Engineer: A glutamate on a helix of our target, a plasmid stabilization protein from Cytophagales, sits against the CDR2 loop of a nanobody.

The target sequence is MQVYITPRAERNFDSIVDDIKQKWGQKTAKEFIQKVDEIFKLLKNYPLMGQVENNDIRGFQLSRQTRILYRIRDNKIIVLSFFDVRQDPKKKLG

The starting nanobody is EVQLVESGGGLVQPGRSLTLSCAASGFTKLSLSAGWYRQAPGKQRELVAAIRVGTTEYADSVKGRFTISRDNAKNSIYLQMNSLRPEDTALYYCARDRRGGGTYEPYYWGQGTQVTVSS

Structure prediction before any mutation:
């Protein structure tokens, strides 16, 4: 089963990596990227590992800070978004 | 361990074509942004072509001559290089990259494949 990502998920990923790089440096950002790659490998082998959020949307907690939302459709894993609490609107307003 | 392996380089005459291939191993996908970069002797490494979800981008010097493509099933990207010119001579690298701050930022590199365009 193949893993695909949406434009929204790609923008979410880039924004999270930018934030990590700015606050914690290049090494930490690269570690996050590597972790995402590992999770995509897991999703390919275990598509049902995420918790059902509603109908056909599943969530997987990548870390304390980051959650992935994805859908399985037509024998494809479609990553819909990344959510990161370090980019919480409350944090942006504070 | 993540590895990117380029192939398809060689010596060709001006006006000819080459296809470069890059296969990824050690991670599941090149489904995130990826691209081809090149480094000519005495110059800095530069972006040649990038492929993202739903979009592609090319350096001005290669537009209309080069085409980037991706095969997700083979976890591979390709660069079709047509109408090659001597100034295209460089070491070509496959990279896994991302777009940050309006620029492409490579974070995994291949070892490169040499393209030489000469009479």
């Amino acid at each position: 089963m193949q893993v695909y990502i949406t434009p929204r998920a790609e923008r979410n990923f880039d924004s999270i990596v930018d934030d990590i790089k700015q606050k914690w440096g290049q090494k930490t950002a690269k570690e996050f990227i590597q972790k995402v790659d590992e999770i995509f490998k897991l999703l390919k082998n275990y598509p049902l590992m995420g918790q059902v959020e509603n109908n056909d949307i599943r969530g997987f907690q990548l870390s304390r800070q980051t959650r992935i939302l994805y859908r399985i459709r037509d024998n494809k894993i479609i990553v819909l978004s990344f959510f990161d609490v370090r980019q919480d609107p409350k944090k942006k307003l504070g | 361990e993540v590895q990117l392996v380029e192939s398809g380089g060689g010596l060709v005459q001006p006006g000819r074509s080459l296809t470069l291939s890059c296969a990824a191993s050690g991670f599941t996908k090149l489904s995130l942004s990826a691209g081809w970069y090149r480094q000519a002797p005495g110059k800095q490494r530069e972006l040649v072509a990038a492929i993202r979800v739903g979009t592609t981008e090319y350096a001005d010097s290669v537009k209309g001559r080069f085409t980037i493509s991706r095969d997700n099933a083979k976890n591979s990207i390709y660069l079709q290089m047509n109408s090659l010119r001597p100034e295209d001579t460089a070491l070509y690298y496959c990279a896994r990259d991302r777009r940050g701050g309006g620029t492409y930022e490579p974070y995994y590199w291949g070892q490169g494949t040499q393209v030489t365009v000469s009479s």

Analyst: Numbering is sequential along each chain, with no antibody scheme. All structures and effects here are computed predictions, with no lab measurement behind them.

Engineer: Label the binder's K29S variant as a gain, a loss or neutral for predicted binding.

Analyst: A large gain. In CDR1, K29 hydrogen bonds to target Q2 but lies near the positive target K44. Serine only grazes the target, while binder S31 gains a hydrogen bond to the target's V3 backbone. Relief of charge repulsion may be the reason. This design becomes the parent.

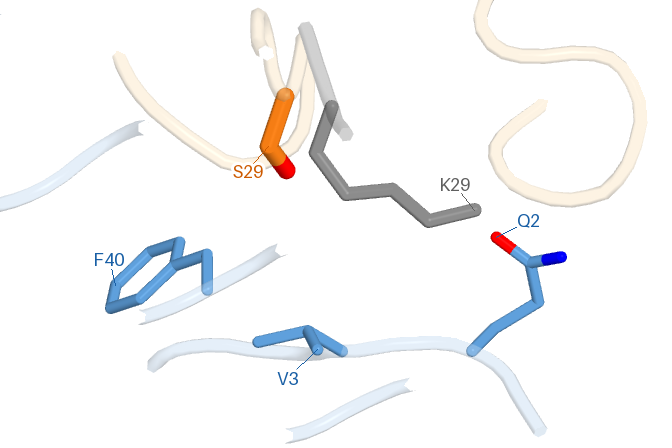
K29S, with the old side chain gray, the new one orange, and target Q2, V3 and F40 blue. These views use one predicted model apiece and draw its polar contacts as dashes; some don't hold up in repeat predictions, and the text doesn't count them.

Engineer: Tighter or looser modelled binding after S31Y with V53I?

Analyst: Tighter. Y31 trades serine's hydrogen bond for packing against target V3, I5 and F40, while I53 in CDR2 keeps valine's contacts with target I5, P7 and E10. Binder T28 and S29 gain hydrogen bonds to target K41 and D37, respectively. Covering hydrophobic surface with a ring plausibly helps, but neither mutation is isolated. Both carry forward.

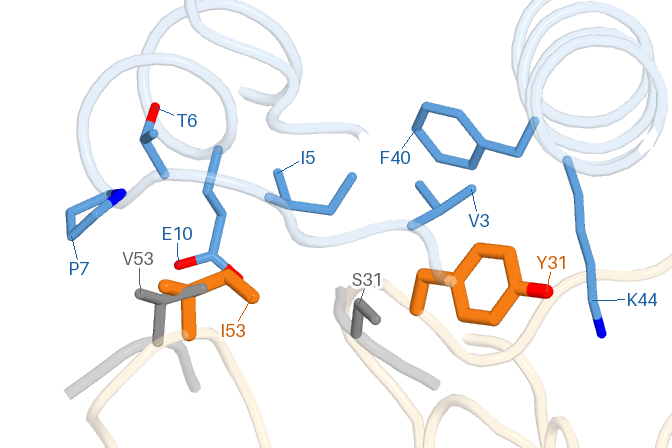
S31Y and V53I with target V3, I5, P7, E10 and F40.

Engineer: Suppose someone swaps in I53V and R96Y. Is that a predicted upgrade?

Analyst: Yes, an upgrade. Returning to valine preserves that position's contacts. In CDR3, R96 gives up a salt bridge to target D37, and Y96 rests against target I33. Binder F27 moves onto target I33 and D37. Aromatic cover may suit that isoleucine, though the credit belongs to the pair. The parent now carries K29S, S31Y and R96Y.

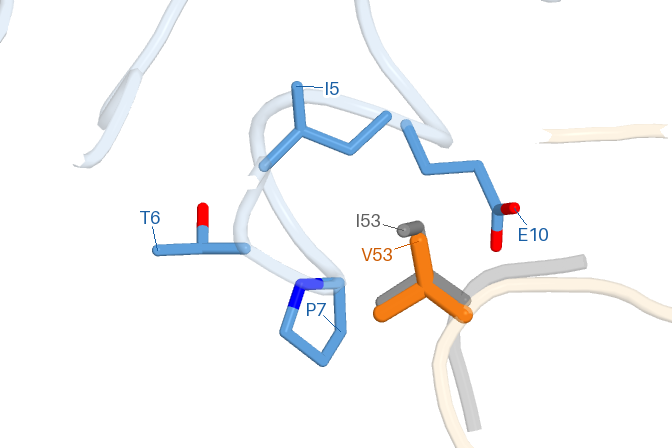
I53V beside target I5, T6, P7 and E10.

Engineer: Would R52L with E105D be a gain or a loss for binding?

Analyst: A large predicted loss. Binder R52 in CDR2 forms salt bridges with target E10 and D14, and binder E105 in CDR3 forms one with target K21. The variant has no reliable placement. Leucine removes a charge and aspartate shortens the reach of another, so either could be responsible.

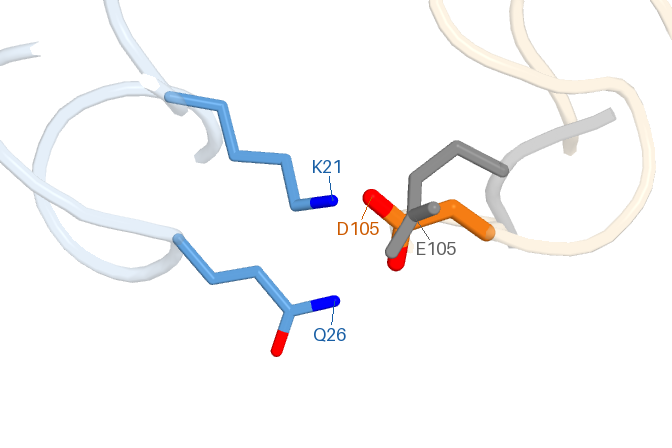
E105D laid onto the parent's pose, near target K21 and Q26.

Engineer: Say we engineer in Y96K and P106D. Gain, loss or no real change?

Analyst: A large computed loss. In the parent's CDR3, Y96 touches target I33 and the P106 backbone hydrogen bonds to target Q26. How the variant sits is uncertain. A charge beside a hydrophobic residue could hurt, as could losing proline's rigidity.

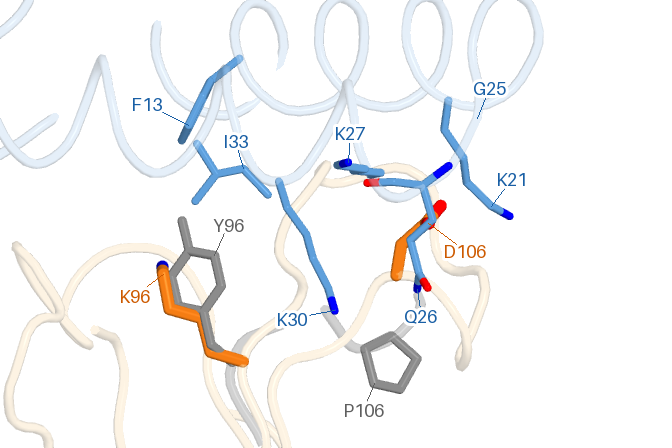
Y96K and P106D laid onto the parent's pose, with target F13, Q26 and I33.

Engineer: Gain, loss or no change from Y31W?

Analyst: A predicted loss. In this parent, Y31 hydrogen bonds to target Q2 and the target's V3 backbone. Tryptophan finds no lasting contact, and binder L32 leaves target F40. The larger ring, with no hydroxyl, seems a poorer match for this strand.

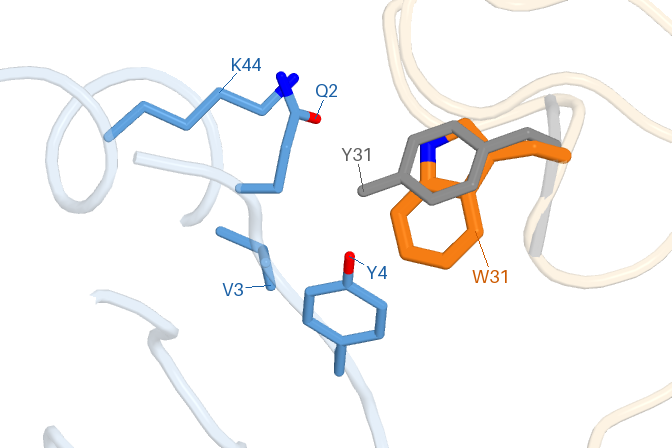
Y31W near target Q2, V3, Y4 and K44.

Engineer: How would you label G100Y: gain, loss or neutral?

Analyst: A large loss in modelled binding. G100 in CDR3 only brushes target D14 and D18. Tyrosine reaches target V17, but binder R99 loses its backbone hydrogen bond to target D14. The loop may need glycine's small size or flexibility more than added packing.

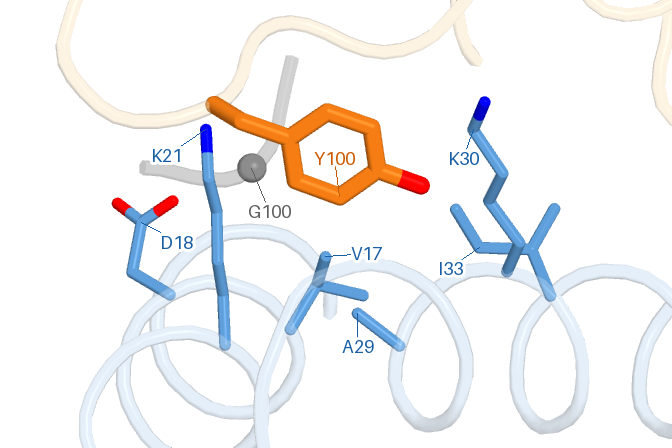
G100Y with target V17, D18 and K21, the parent laid onto the new pose.

Engineer: Is binding expected to be tighter or looser after R52Y and Y96R?

Analyst: Much looser. These remove the charge that pairs with target E10 and D14 and the ring that rests on target I33. Either loss could plausibly weaken the interface, but with two mutations and no trustworthy pose, their effects cannot be separated.

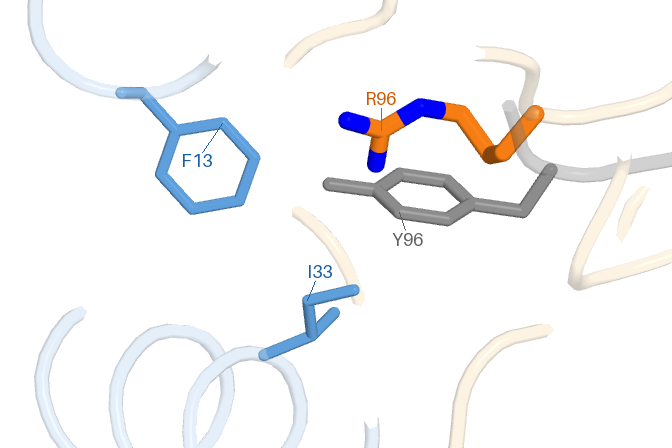
Y96R beside target F13 and I33.

Engineer: Suppose E105T and Y107F go in. Would that be an upgrade?

Analyst: No, more of a wash in the prediction. In CDR3, T105 still touches target K21, without the salt bridge. F107 keeps tyrosine's packing against target V17, Q26, A29, K30 and I33, and its backbone hydrogen bond to K30. That suggests the charge and the hydroxyl are dispensable, at least together. The parent stays unchanged.

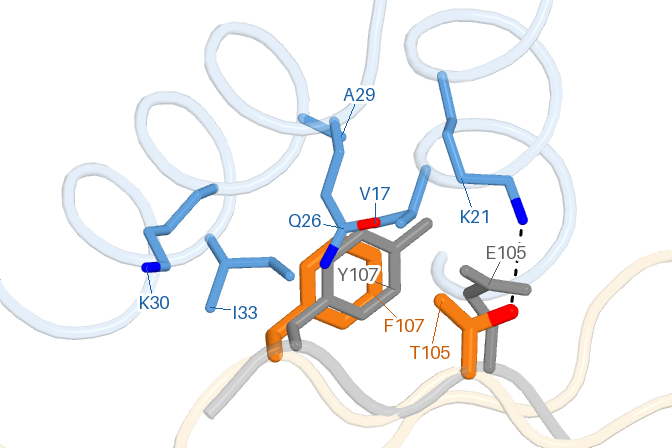
E105T and Y107F with target V17, K21, K30 and I33.

Engineer: Would S29Y with L32V be a gain or a loss?

Analyst: A large predicted loss. In the parent, S29 hydrogen bonds to target D37, and L32 nestles against target I5 and F40. The variant settles into no dependable pose. Tyrosine may crowd CDR1, or valine may fall short of the hydrophobic patch.

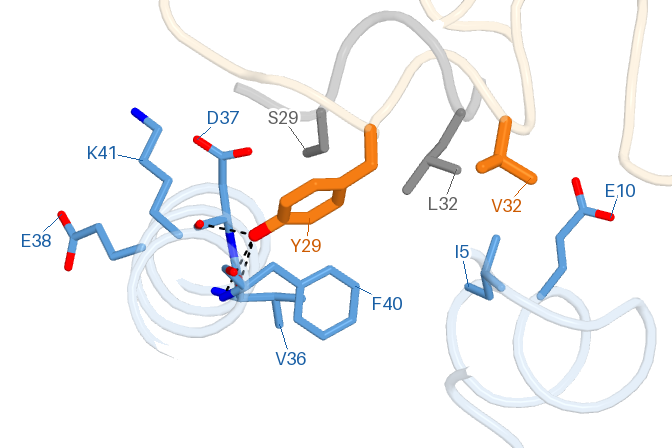
S29Y and L32V with target I5, D37 and F40.

Engineer: Say we build R99L into the binder. Gain, loss or no real change?

Analyst: A large computed loss. Leucine touches target E10 instead of making R99's backbone hydrogen bond to target D14. Binder R98 gains a salt bridge to target D18 but leaves target F13. Since the original bond uses the backbone, the side chain may matter through the shape of CDR3 or its charge near this acidic helix.

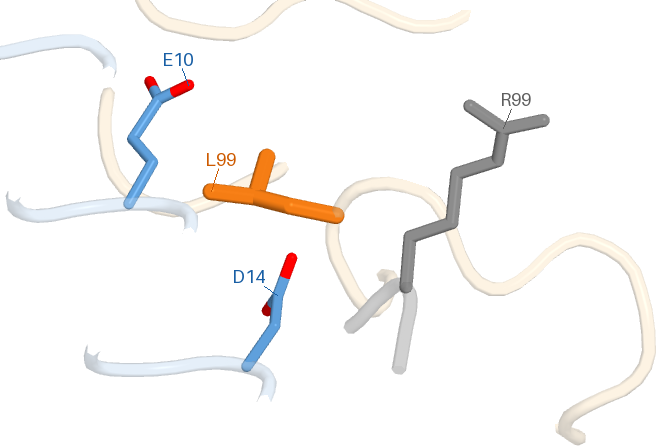
R99L near target E10 and D14.

Engineer: Gain, loss or no change from Y96F?

Analyst: A large predicted loss. Both rings touch target I33, so the local contacts don't explain it. Elsewhere, binder L32 leaves target F40, and binder R99 and Y108 lose hydrogen bonds to target D14 and Q34. The hydroxyl may support the interface indirectly.

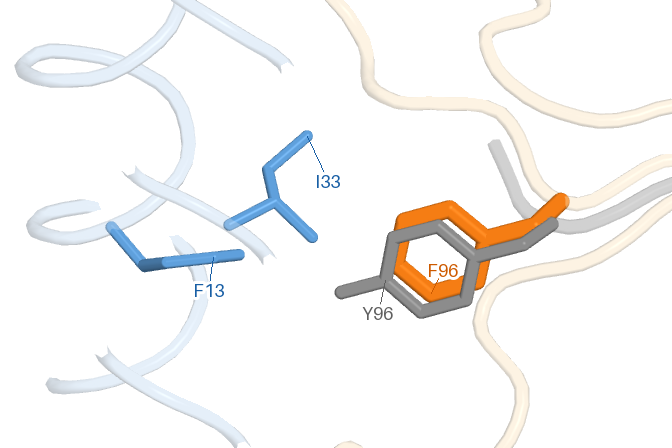
Y96F beside target F13 and I33.

Engineer: Label the design with Y31D and R52Y as a gain, a loss or neutral.

Analyst: A large modelled loss. The pair replaces the tyrosine bonded to target Q2 and V3 and the arginine paired with target E10 and D14. Aspartate may lack the reach for the first role, and tyrosine lacks the charge for the second. No reliable pose shows which matters more.

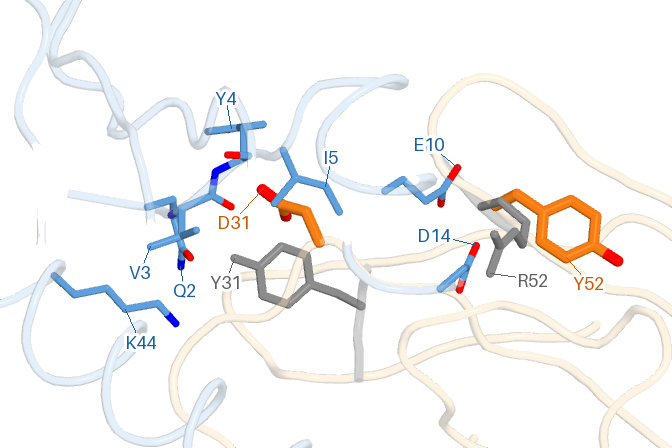
Y31D and R52Y laid onto the parent's pose, with target Q2, V3, E10 and D14.

Engineer: Tighter or looser binding after Y107M?

Analyst: Much looser, by prediction. Methionine keeps the backbone bond to target K30 and reaches target K21, but gives up target V17 and I33. The pose shifts, and CDR1 loses hydrogen bonds. Since phenylalanine preserves the packing, an aromatic ring is probably what this spot needs.

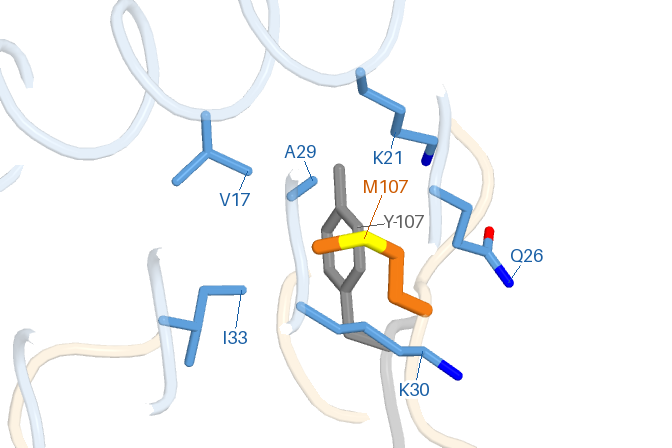
Y107M among target V17, K21, Q26, A29, K30 and I33.

Engineer: Suppose someone swaps in R99N. An upgrade?

Analyst: No, a large computed downgrade. Asparagine loses the backbone bond to target D14 and only skims target D18, while binder P106 loses its bond to target Q26. Neither polar asparagine nor hydrophobic leucine serves, which suggests arginine's length or charge matters.

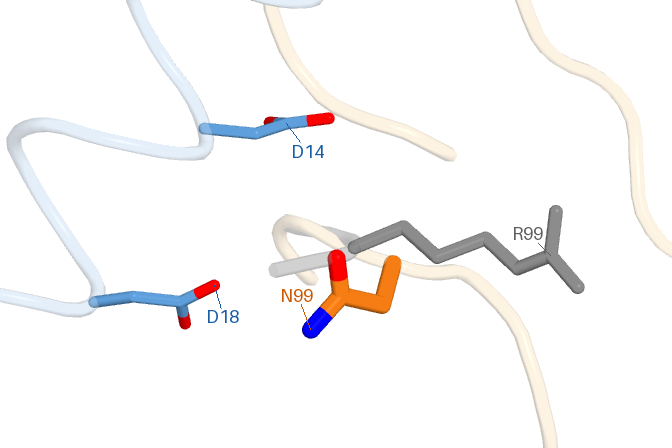
R99N near target D14 and D18.

Engineer: Would T28N with G100I be a gain or a loss?

Analyst: A large loss in expected binding. In the parent, T28 in CDR1 hydrogen bonds to target D37 through backbone and side chain, while G100 hardly meets the target. The variant's placement is uncertain. Bulk replacing glycine may again disturb CDR3, but T28N could contribute.

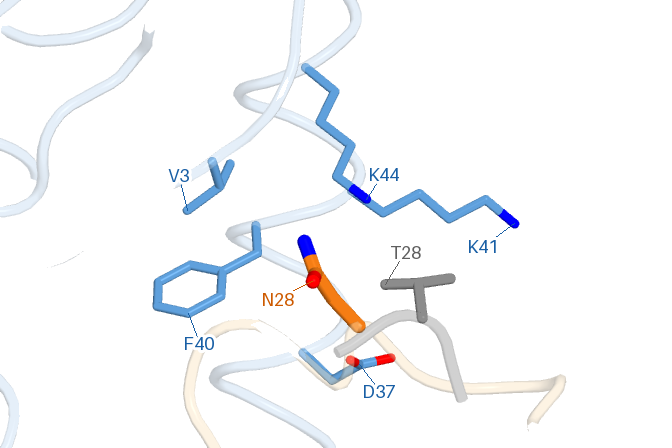
T28N laid onto the parent's pose, near target D37, F40 and K41.

Engineer: Say we introduce G100R and P106N. Gain, loss or no real change?

Analyst: A large predicted loss. Arginine might seem suited to the nearby target D14 and D18, but no convincing pose emerges, leaving binder position 106's backbone bond to target Q26 in doubt. Replacing both glycine and proline may reshape CDR3.

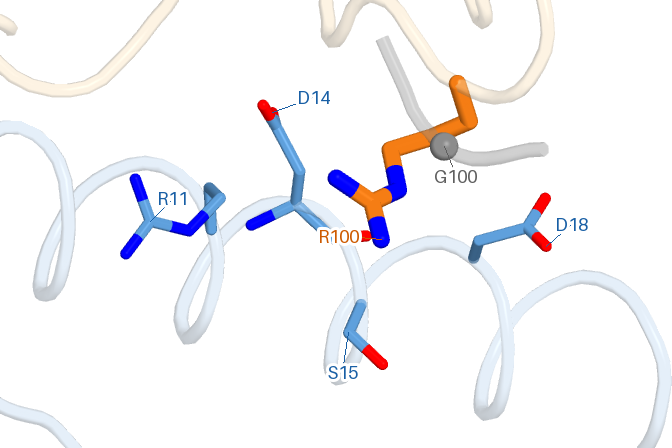
G100R laid onto the parent's pose, near target R11, D14 and D18.

Engineer: Gain, loss or no change from R52Y with R98T?

Analyst: A large modelled loss. Y52 scarcely reaches target E10, and R52's salt bridges disappear. T98 in CDR3 touches target D14, V17 and D18 and hydrogen bonds to D18, but lacks R98's salt bridge to D14 and packing against target F13. Neutral contacts apparently cannot replace the charge pairing, though neither mutation is isolated.

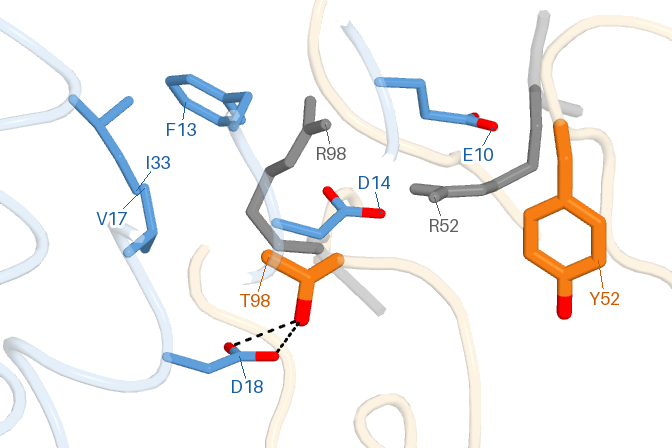
R52Y and R98T with target E10, F13, D14, V17 and D18.

Engineer: Which design comes out best overall?

Analyst: The one carrying K29S, S31Y and R96Y. Its predicted binding is far better than the start's, and its interface is modelled with confidence.

Its sequence is EVQLVESGGGLVQPGRSLTLSCAASGFTSLYLSAGWYRQAPGKQRELVAAIRVGTTEYADSVKGRFTISRDNAKNSIYLQMNSLRPEDTALYYCAYDRRGGGTYEPYYWGQGTQVTVSS

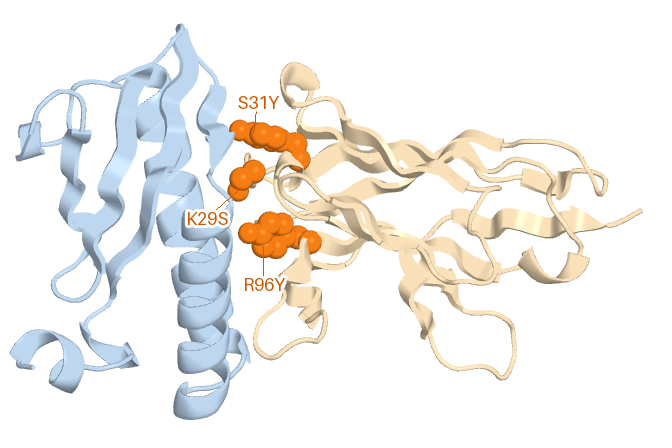
The whole final complex, target pale blue and binder pale orange, with the K29S, S31Y and R96Y side chains as orange spheres.

Engineer: So what does this target want from a binder?

Analyst: The predictions favor positive charge facing target E10 and D14, supplied by binder R52 and R98, with R99 and a glycine at 100 probably supporting the loop. Around target I33, they favor aromatic rings: tyrosine specifically at binder 96, and tyrosine or apparently phenylalanine at 107. In CDR1, they favor small polar T28 and S29 beside target D37, Y31 along the target's strand, and L32 against target I5 and F40. Binder positions 53 and 105 look more forgiving.

The predictions disfavor lysine at binder 29, tryptophan at 31, phenylalanine at 96, bulk at 100, methionine at 107, and removing the arginines that face the acidic helix.